# Side-chain replacements in a nanobody against SecB

The target was the protein-export protein SecB from Betaproteobacteria.

Target sequence: MSDQQAVFSIEKIYVRDFSVEVPHAPQIYLEREAPAISVQIQTTATDVSEGVFEVVVTVTVTAKKEEKVFFLVEAAQAGIFQIKNVPEQEMEPVLAVGCPNILFPYVRETISDAVNRAGFPPVILAPVNFEALYQQRATEQAAATNAAPTSLQ

Starting nanobody, numbered sequentially along the chain: QVQLVESGGGLVQPGGSLRLSCAASGFTFNLFPKGWFRQDPGKEREFVAALNGVRGSTAYADSVKGRFTISRDNAKNTLYLQMNNPKPEDTAVYYCARAKSLGGGFRLEDFAYWGQGTQVTVSS

The two are predicted to dock like this:
């Protein structure tokens, strides 16, 4: 049997992309009624080189009442991971579930802070079942269509 | 470096069969979605079939469903397209492609690595 140990390391964690928009400022701050919050989450994994991957968790938060947008916040939280001597069957769960779970607390904090900086009560992202999200995306990929990004609702 | 090399194209009679092959290297073969697209001159490449990651789920364009079968041989790092009962409208250059990422869709822009293409001509 192989002497080689499985290697999993976090090489870097960073915000890949980030935006905060309040398109109807300043009048929107005069509104008395609270908006509805929607959250979309997307994950990707891309090889950088053999055994080295960038994983990105992108969260988009939209606050609106009917068609009037209070704010839009999007953050793409990335990490570079080295994965060596891991069985092929385990690589996909590590990249699609494990790595997103590692990144998620970072993006939760980034989103919460951004919404507060935009002048609104902070939004605290609920826990995410990345295994379920991964299964949903696999089903949508199997349909031969131009599918929109999967949203978690 | 990702490389994809198609072979097996040529002339085929309607109702016959043809198998395309795509030899792949430079990446973990089973990890990324892979598939076949086709193109008529002057038109955008059109999705034909794809095989998803390690799980091996398949997807087909409606126009080829039931006639074409995508498969792989993991020992040879080779992707196949079995074309049964081809029709004249299946005439095109066929491209092997690999998705840029695990999490993307099957849209044309989700594929980043392409072979050179192989011509398939279905005579009338």
């Amino acid at each position: 049997m192989s002497d080689q140990q499985a290697v999993f390391s976090i090489e870097k964690i960073y915000v890949r992309d980030f935006s905060v928009e309040v398109p109807h400022a300043p009048q929107i701050y005069l509104e008395r009624e609270a908006p509805a919050i929607s959250v979309q989450i997307q994950t990707t994994a891309t090889d950088v080189s053999e055994g080295v991957f960038e994983v990105v968790v992108t969260v988009t938060v939209t606050a609106k009442k009917e068609e009037k947008v209070f704010f839009l916040v999007e953050a793409a939280q990335a990490g570079i991971f080295q994965i060596k001597n891991v069985p092929e069957q385990e690589m996909e769960p590590v990249l699609a579930v494990g790595c997103p779970n590692i990144l998620f607390p970072y993006v939760r904090e980034t989103i919460s802070d951004a919404v507060n900086r935009a002048g609104f009560p902070p939004v605290i992202l609920a826990p995410v079942n990345f295994e379920a999200l991964y299964q949903q995306r696999a089903t949508e990929q199997a349909a031969a269509t131009n599918a929109a990004p999967t949203s978690l609702q | 470096q990702v490389q994809l090399v198609e072979s097996g194209g040529g002339l085929v009679q309607p109702g016959g069969s043809l198998r395309l092959s795509c030899a792949a290297s430079g990446f973990t073969f089973n990890l990324f979605p892979k598939g076949w697209f086709r193109q008529d001159p002057g038109k955008e490449r059109e999705f034909v079939a794809a095989l998803n990651g390690v799980r091996g789920s398949t997807a087909y364009a409606d126009s080829v469903k039931g006639r074409f079968t995508i498969s792989r041989d993991n020992a040879k790092n080779t992707l196949y397209l079995q074309m049964n009962n081809p029709k004249p409208e299946d005439t095109a250059v066929y491209y092997c492609a690999r998705a840029k990422s695990l999490g993307g869709g099957f849209r044309l822009e989700d594929f980043a690595y392409w072979g050179q293409g192989t011509q398939v001509t279905v005579s009338s």

All structures were predicted, and effects on binding were computed from them rather than measured.

## The CDR loops along SecB's strand and helices

The first step combined Phe32Tyr in CDR1 with Ser101Thr in CDR3, and the result was expected to be a far weaker binder than the starting design. Phe32 had rested against target Asp47, while Ser101 had grazed the strand from target Thr44 to Thr46. The additions were small, a hydroxyl and a methyl, but the model could no longer place the nanobody reliably.

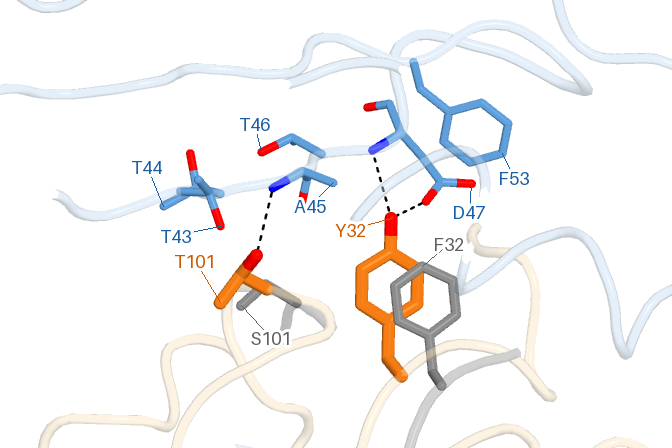
Phe32Tyr and Ser101Thr beside SecB Thr43 to Asp47, with old side chains gray, new ones orange and target residues blue. Throughout, dashed lines are the polar contacts of just the one model drawn; some don't hold up in repeat predictions, and the text doesn't count them.

Pro33Ile, Asn52Asp, Arg98Ile and Arg107Tyr together were strongly disfavored by the calculation. Pro33 and Arg107 had made only glancing contacts, but Asn52 had hydrogen-bonded to target Gln141, and Arg98 had formed a salt bridge with target Asp47. Isoleucine cannot supply that charge, a plausible reason why no dependable complex emerged.

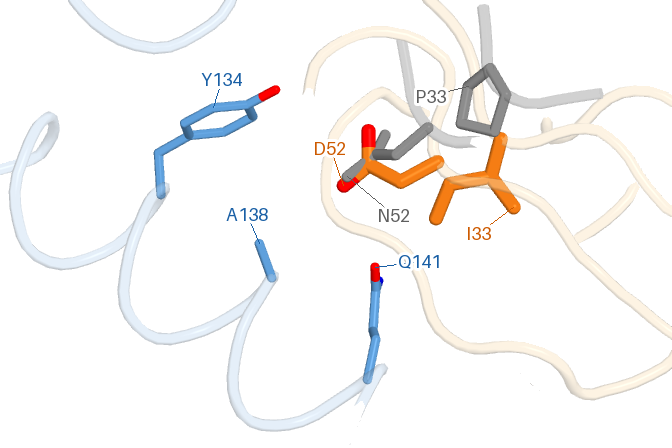
Asn52Asp and Pro33Ile near SecB Tyr134, Ala138 and Gln141.

With Pro33Leu, Arg55Asp, Arg98Pro and Gly105Leu, the modelled interaction again became much weaker, and the binding mode was uncertain. Besides giving up the Arg98 salt bridge, this step removed CDR2's Arg55, which had lain against target Tyr134 and hydrogen-bonded to Gln135. An aspartate there may also have been unwelcome near SecB's glutamates.

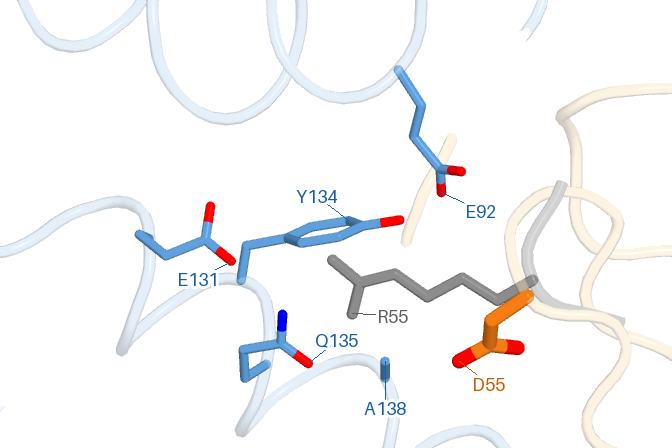
Arg55Asp, laid onto the earlier design's pose, near SecB Glu92, Tyr134 and Gln135.

Leu102Ile and Phe106Tyr, both in CDR3, were predicted to stabilize the complex and gave a new baseline. Ile102 kept the leucine's backbone-to-backbone hydrogen bond with target Ala45 and its packing on Ala45 and Leu95. Tyr106 lost the phenylalanine's contacts with target Gln141 and Ala142, but the nanobody shifted and its Ser101 gained a hydrogen bond to the target Ala45 backbone. Isoleucine favors extended backbones, so it may have helped CDR3 align with the strand.

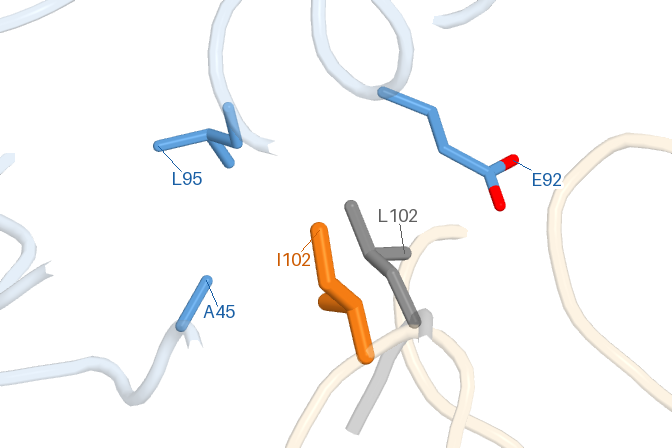
Leu102Ile beside SecB Ala45, Glu92 and Leu95.

Next came Ser101Thr with Gly103Asn, which left predicted binding about the same. Thr101 gave up serine's hydrogen bond and leaned on target Thr46. Asn103 reached the backbone of target Thr43, adding a hydrogen bond that glycine had lacked, and the nanobody's Val54 met target Glu92. Gains and losses may have cancelled, and neither replacement was kept.

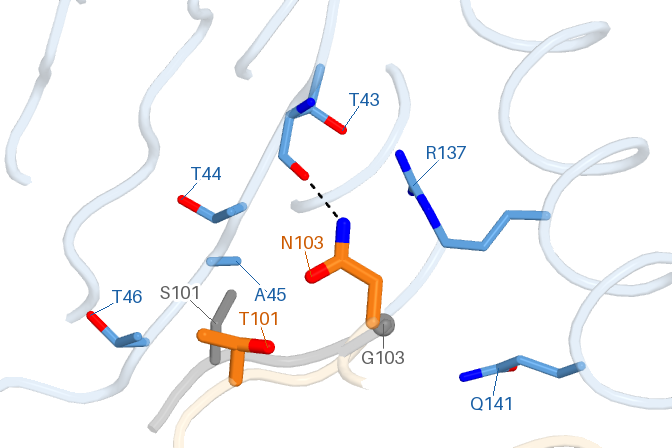
Gly103Asn and Ser101Thr near SecB Thr43 to Thr46 and Arg137.

A variant carrying Asn30Asp, Asn52Arg, Ile102Leu and Tyr106Leu was far less likely to bind, by the model, and found no convincing orientation. Asn30 had hydrogen-bonded to target Glu88, so aspartate risked putting two negative charges together. Arginine at 52 also demanded more room beside target Gln141, although neither effect was isolated.

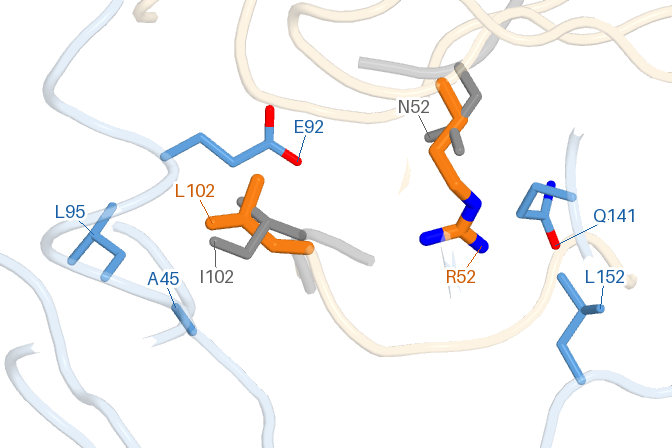
Ile102Leu and Asn52Arg with SecB Ala45, Leu95 and Gln141.

Pairing Asn52Ser with Gly103Asn strengthened the modelled interaction, and both entered the baseline. The shorter Ser52 lost the hydrogen bond to target Gln141, while the nanobody's Tyr106 now packed against that glutamine. Asn103 hydrogen-bonded to the backbone and side chain of target Thr43, rested on Arg137 and bonded to it through its own backbone. Bridging strand and helix probably helped, but the same asparagine had brought no net gain alongside Ser101Thr.

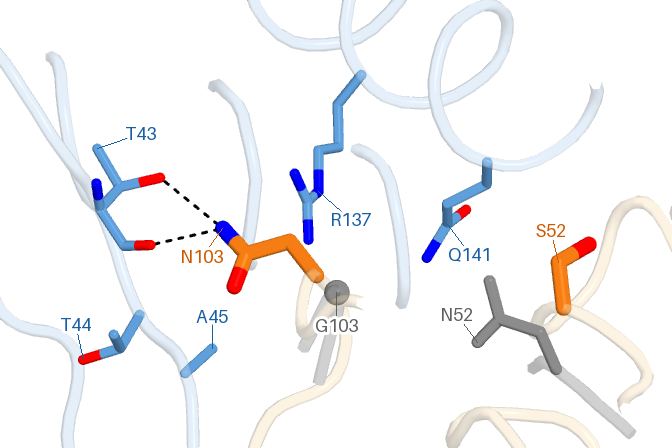
Gly103Asn and Asn52Ser near SecB Thr43, Arg137 and Gln141.

## The surface around SecB Glu92, Gln141 and Thr44

The calculation was essentially indifferent to Pro33Glu with Arg107Ser, so the baseline stood. Unlike proline, Glu33 hydrogen-bonded to target Gln141, but its charge lay close to target Glu92. Ser107 gave up a faint contact with target Pro149. As the nanobody moved, its Arg55 left target Tyr134 and Gln135, and its Asn103 lost the Thr43 backbone bond, perhaps offsetting the gain.

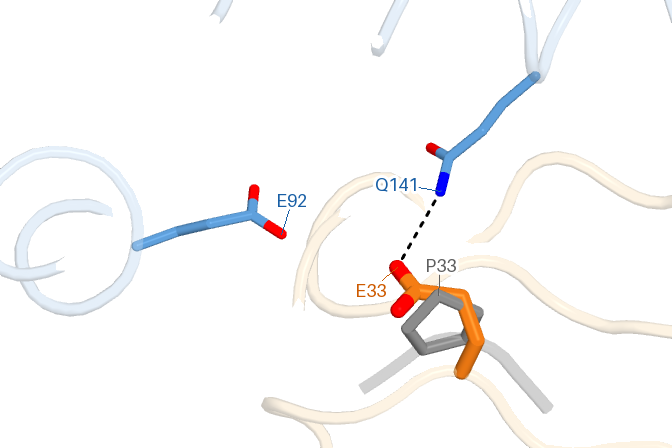
Pro33Glu with SecB Glu92 and Gln141.

Ala59Met and Ser101Arg were predicted to destabilize the complex and were dropped. Met59 found no lasting contact where alanine had brushed SecB. Arg101 lay across target Thr44 and Thr46 but lacked serine's bond to the Ala45 backbone. The pose changed, separating the nanobody's Ile102 from target Leu95 and its Arg55 from Tyr134 and Gln135. The added bulk seems to have cost more than it supplied.

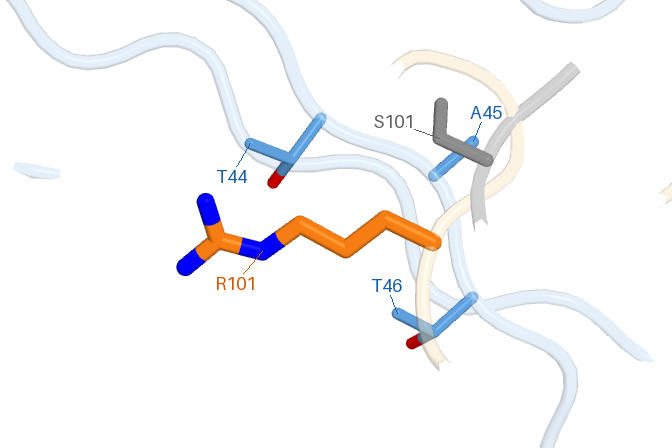
Ser101Arg beside SecB Thr44, Ala45 and Thr46.

## CDR2 and the helix from SecB Tyr134 to Ala142

After Ser52Leu and Arg55Lys, expected binding was roughly unchanged, and the baseline was retained. Lysine preserved the charge but none of arginine's steady contacts with target Tyr134, Gln135 and Ala138. Leu52 packed on target Gln141 while the nanobody's Tyr106 lost that contact. The new leucine packing may have compensated, but the contacts did not fully explain the tie.

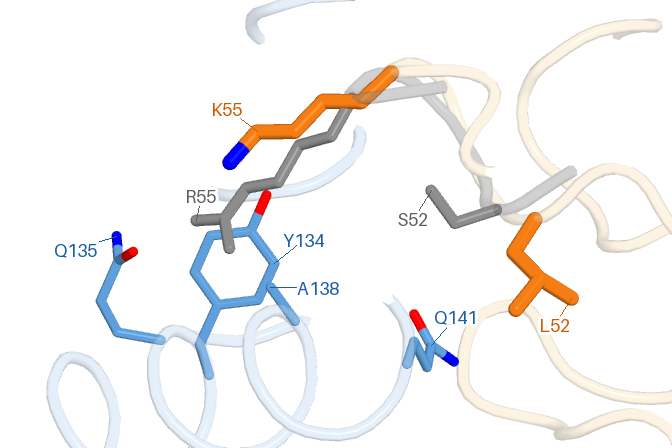
Arg55Lys and Ser52Leu near SecB Tyr134, Gln135, Ala138 and Gln141.

Arg55Leu with Ser101Thr yielded what was expected to be a weaker binder, which was set aside. Of arginine's partners, Leu55 reached only target Ala138. Thr101 again settled on target Thr46, abandoning Thr44 and the Ala45 backbone. Both positions had thus traded a hydrogen bond for packing alone, apparently a poor exchange.

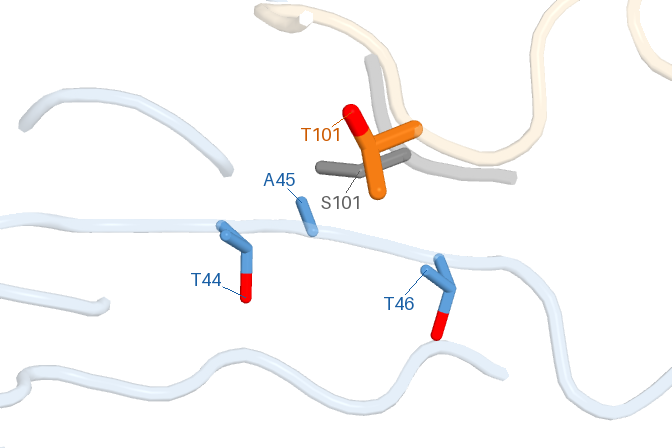
Ser101Thr beside SecB Thr44, Ala45 and Thr46.

The model also disfavored Arg55Thr with Ser57Phe, and neither was adopted. Phe57 reached target Ala142 from a position that had made no regular contact, but the short Thr55 lost hold of the helix and the nanobody shifted. The ring's packing probably could not make up for the missing arginine.

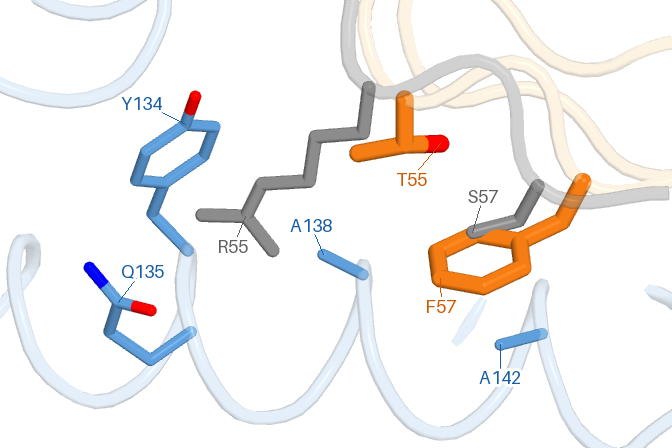
Arg55Thr and Ser57Phe near SecB Tyr134, Gln135, Ala138 and Ala142.

Pro33Glu, Ser57Ile, Gly104Ala and Leu108Glu together were predicted to stabilize the complex, and all four joined the baseline. Ile57 covered target Ala138, Gln141 and Ala142, a sensible match because alanines leave a shallow nonpolar surface. Glu33 again bonded to target Gln141 despite nearby Glu92. Ala104 kept glycine's backbone bond to target Gln141 but not to Arg137, and position 108 stayed out of steady contact.

Elsewhere, the nanobody's Arg55 exchanged its bond to target Gln135 for one to the Tyr134 backbone and formed a salt bridge with Glu92, possibly easing the repulsion there. Its Ala59 met target Ala144, while Asn103 released target Thr43. No single replacement could be credited.

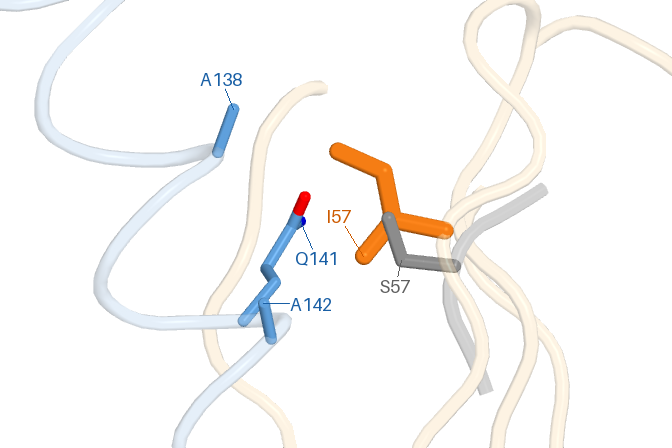
Ser57Ile beside SecB Ala138, Gln141 and Ala142.

## CDR3 near SecB Arg137

The modelled interaction weakened with Asn103Pro and Tyr106Leu, so the baseline remained. Pro103 added packing on target Glu92 and Ala96, but asparagine's backbone bond to Arg137 disappeared. Leu106 touched target Gln141 without reaching Ala144 as tyrosine had. In the shifted pose, the nanobody's Thr28 moved from target Glu88 to Asp47, and its Glu33 lost the Gln141 bond. Proline's rigid ring may have reshaped the loop unhelpfully.

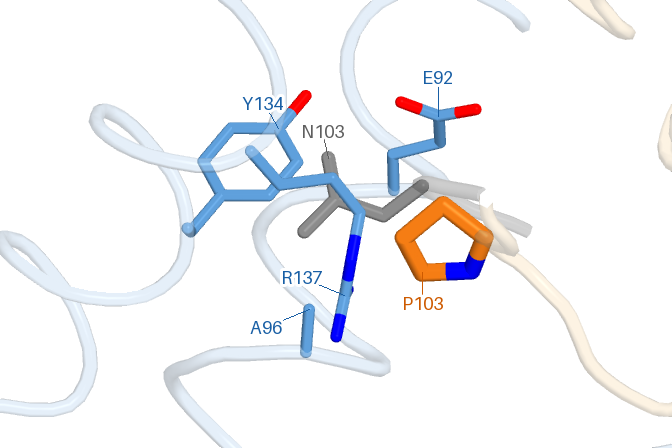
Asn103Pro among SecB Glu92, Ala96, Tyr134 and Arg137.

Arg55His, Ile57Tyr, Asn103Tyr and Tyr106Ala made the nanobody much less likely to bind, by the model, and were discarded. Tyr103 hydrogen-bonded to target Thr43 and packed broadly between strand and helices, but lacked the backbone bond to Arg137. His55 only skimmed target Glu92 and Tyr134, Tyr57 retained just Ala142, and Ala106 had no steady partner. The nanobody moved, and these combined losses probably outweighed the new packing.

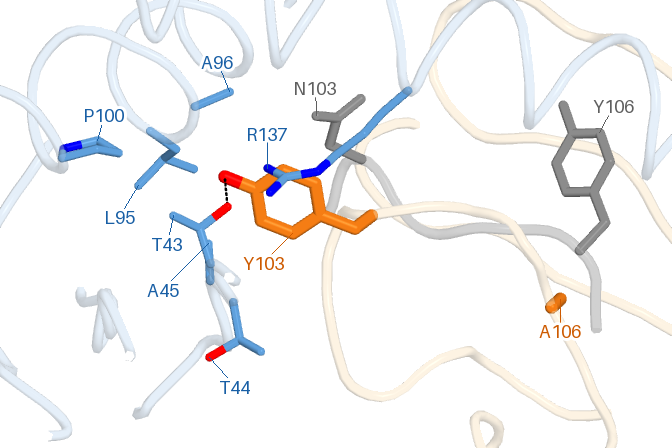
Asn103Tyr and Tyr106Ala, with SecB Thr43, Thr44, Ala96 and Arg137.

## The resulting interface

The best design carried Pro33Glu, Asn52Ser, Ser57Ile, Leu102Ile, Gly103Asn, Gly104Ala, Phe106Tyr and Leu108Glu. It was expected to be a far stronger binder than the start, and its interface was modelled with confidence.

Final sequence: QVQLVESGGGLVQPGGSLRLSCAASGFTFNLFEKGWFRQDPGKEREFVAALSGVRGITAYADSVKGRFTISRDNAKNTLYLQMNNPKPEDTAVYYCARAKSINAGYREEDFAYWGQGTQVTVSS

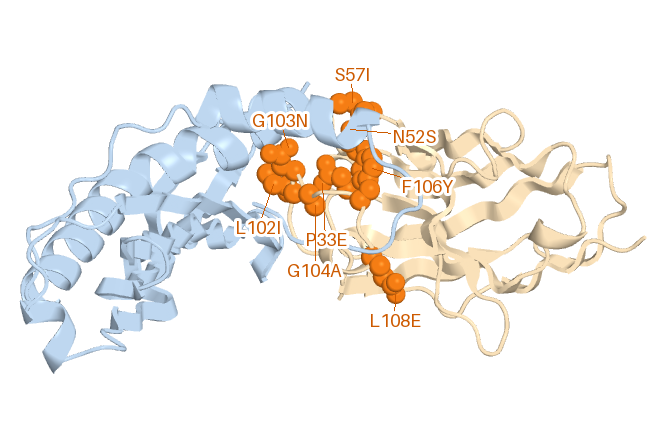
The whole final complex, with SecB pale blue, the nanobody pale orange and side chains that differ from the start as orange spheres.

Because replacements came in groups, the preferences at individual positions are inferences. The predictions favor a CDR3 that pairs with SecB's strand at Ala45, using a small hydrogen-bonding serine at 101 and a branched hydrophobe at 102 that also reaches target Leu95. Along the helix bearing target Arg137 and Gln141, they favor backbone hydrogen bonds from nanobody Asn103 and Ala104, with aliphatic packing at 57 and a tyrosine at 106.

The favored design also keeps nanobody Leu31 against target Phe53 and Met91, Phe32 against target Asp47, and two arginines facing acids: Arg98 at target Asp47 and Arg55 at target Glu92. Its Glu33 suggests that an acid near Glu92 is tolerable when it has a hydrogen-bonding partner.

The calculations argue against removing those arginines, although lysine at 55 broke even alongside Leu52. They also give no support to enlarging Ser101 or to placing proline or tyrosine at 103, where extra packing came with the loss of a backbone hydrogen bond.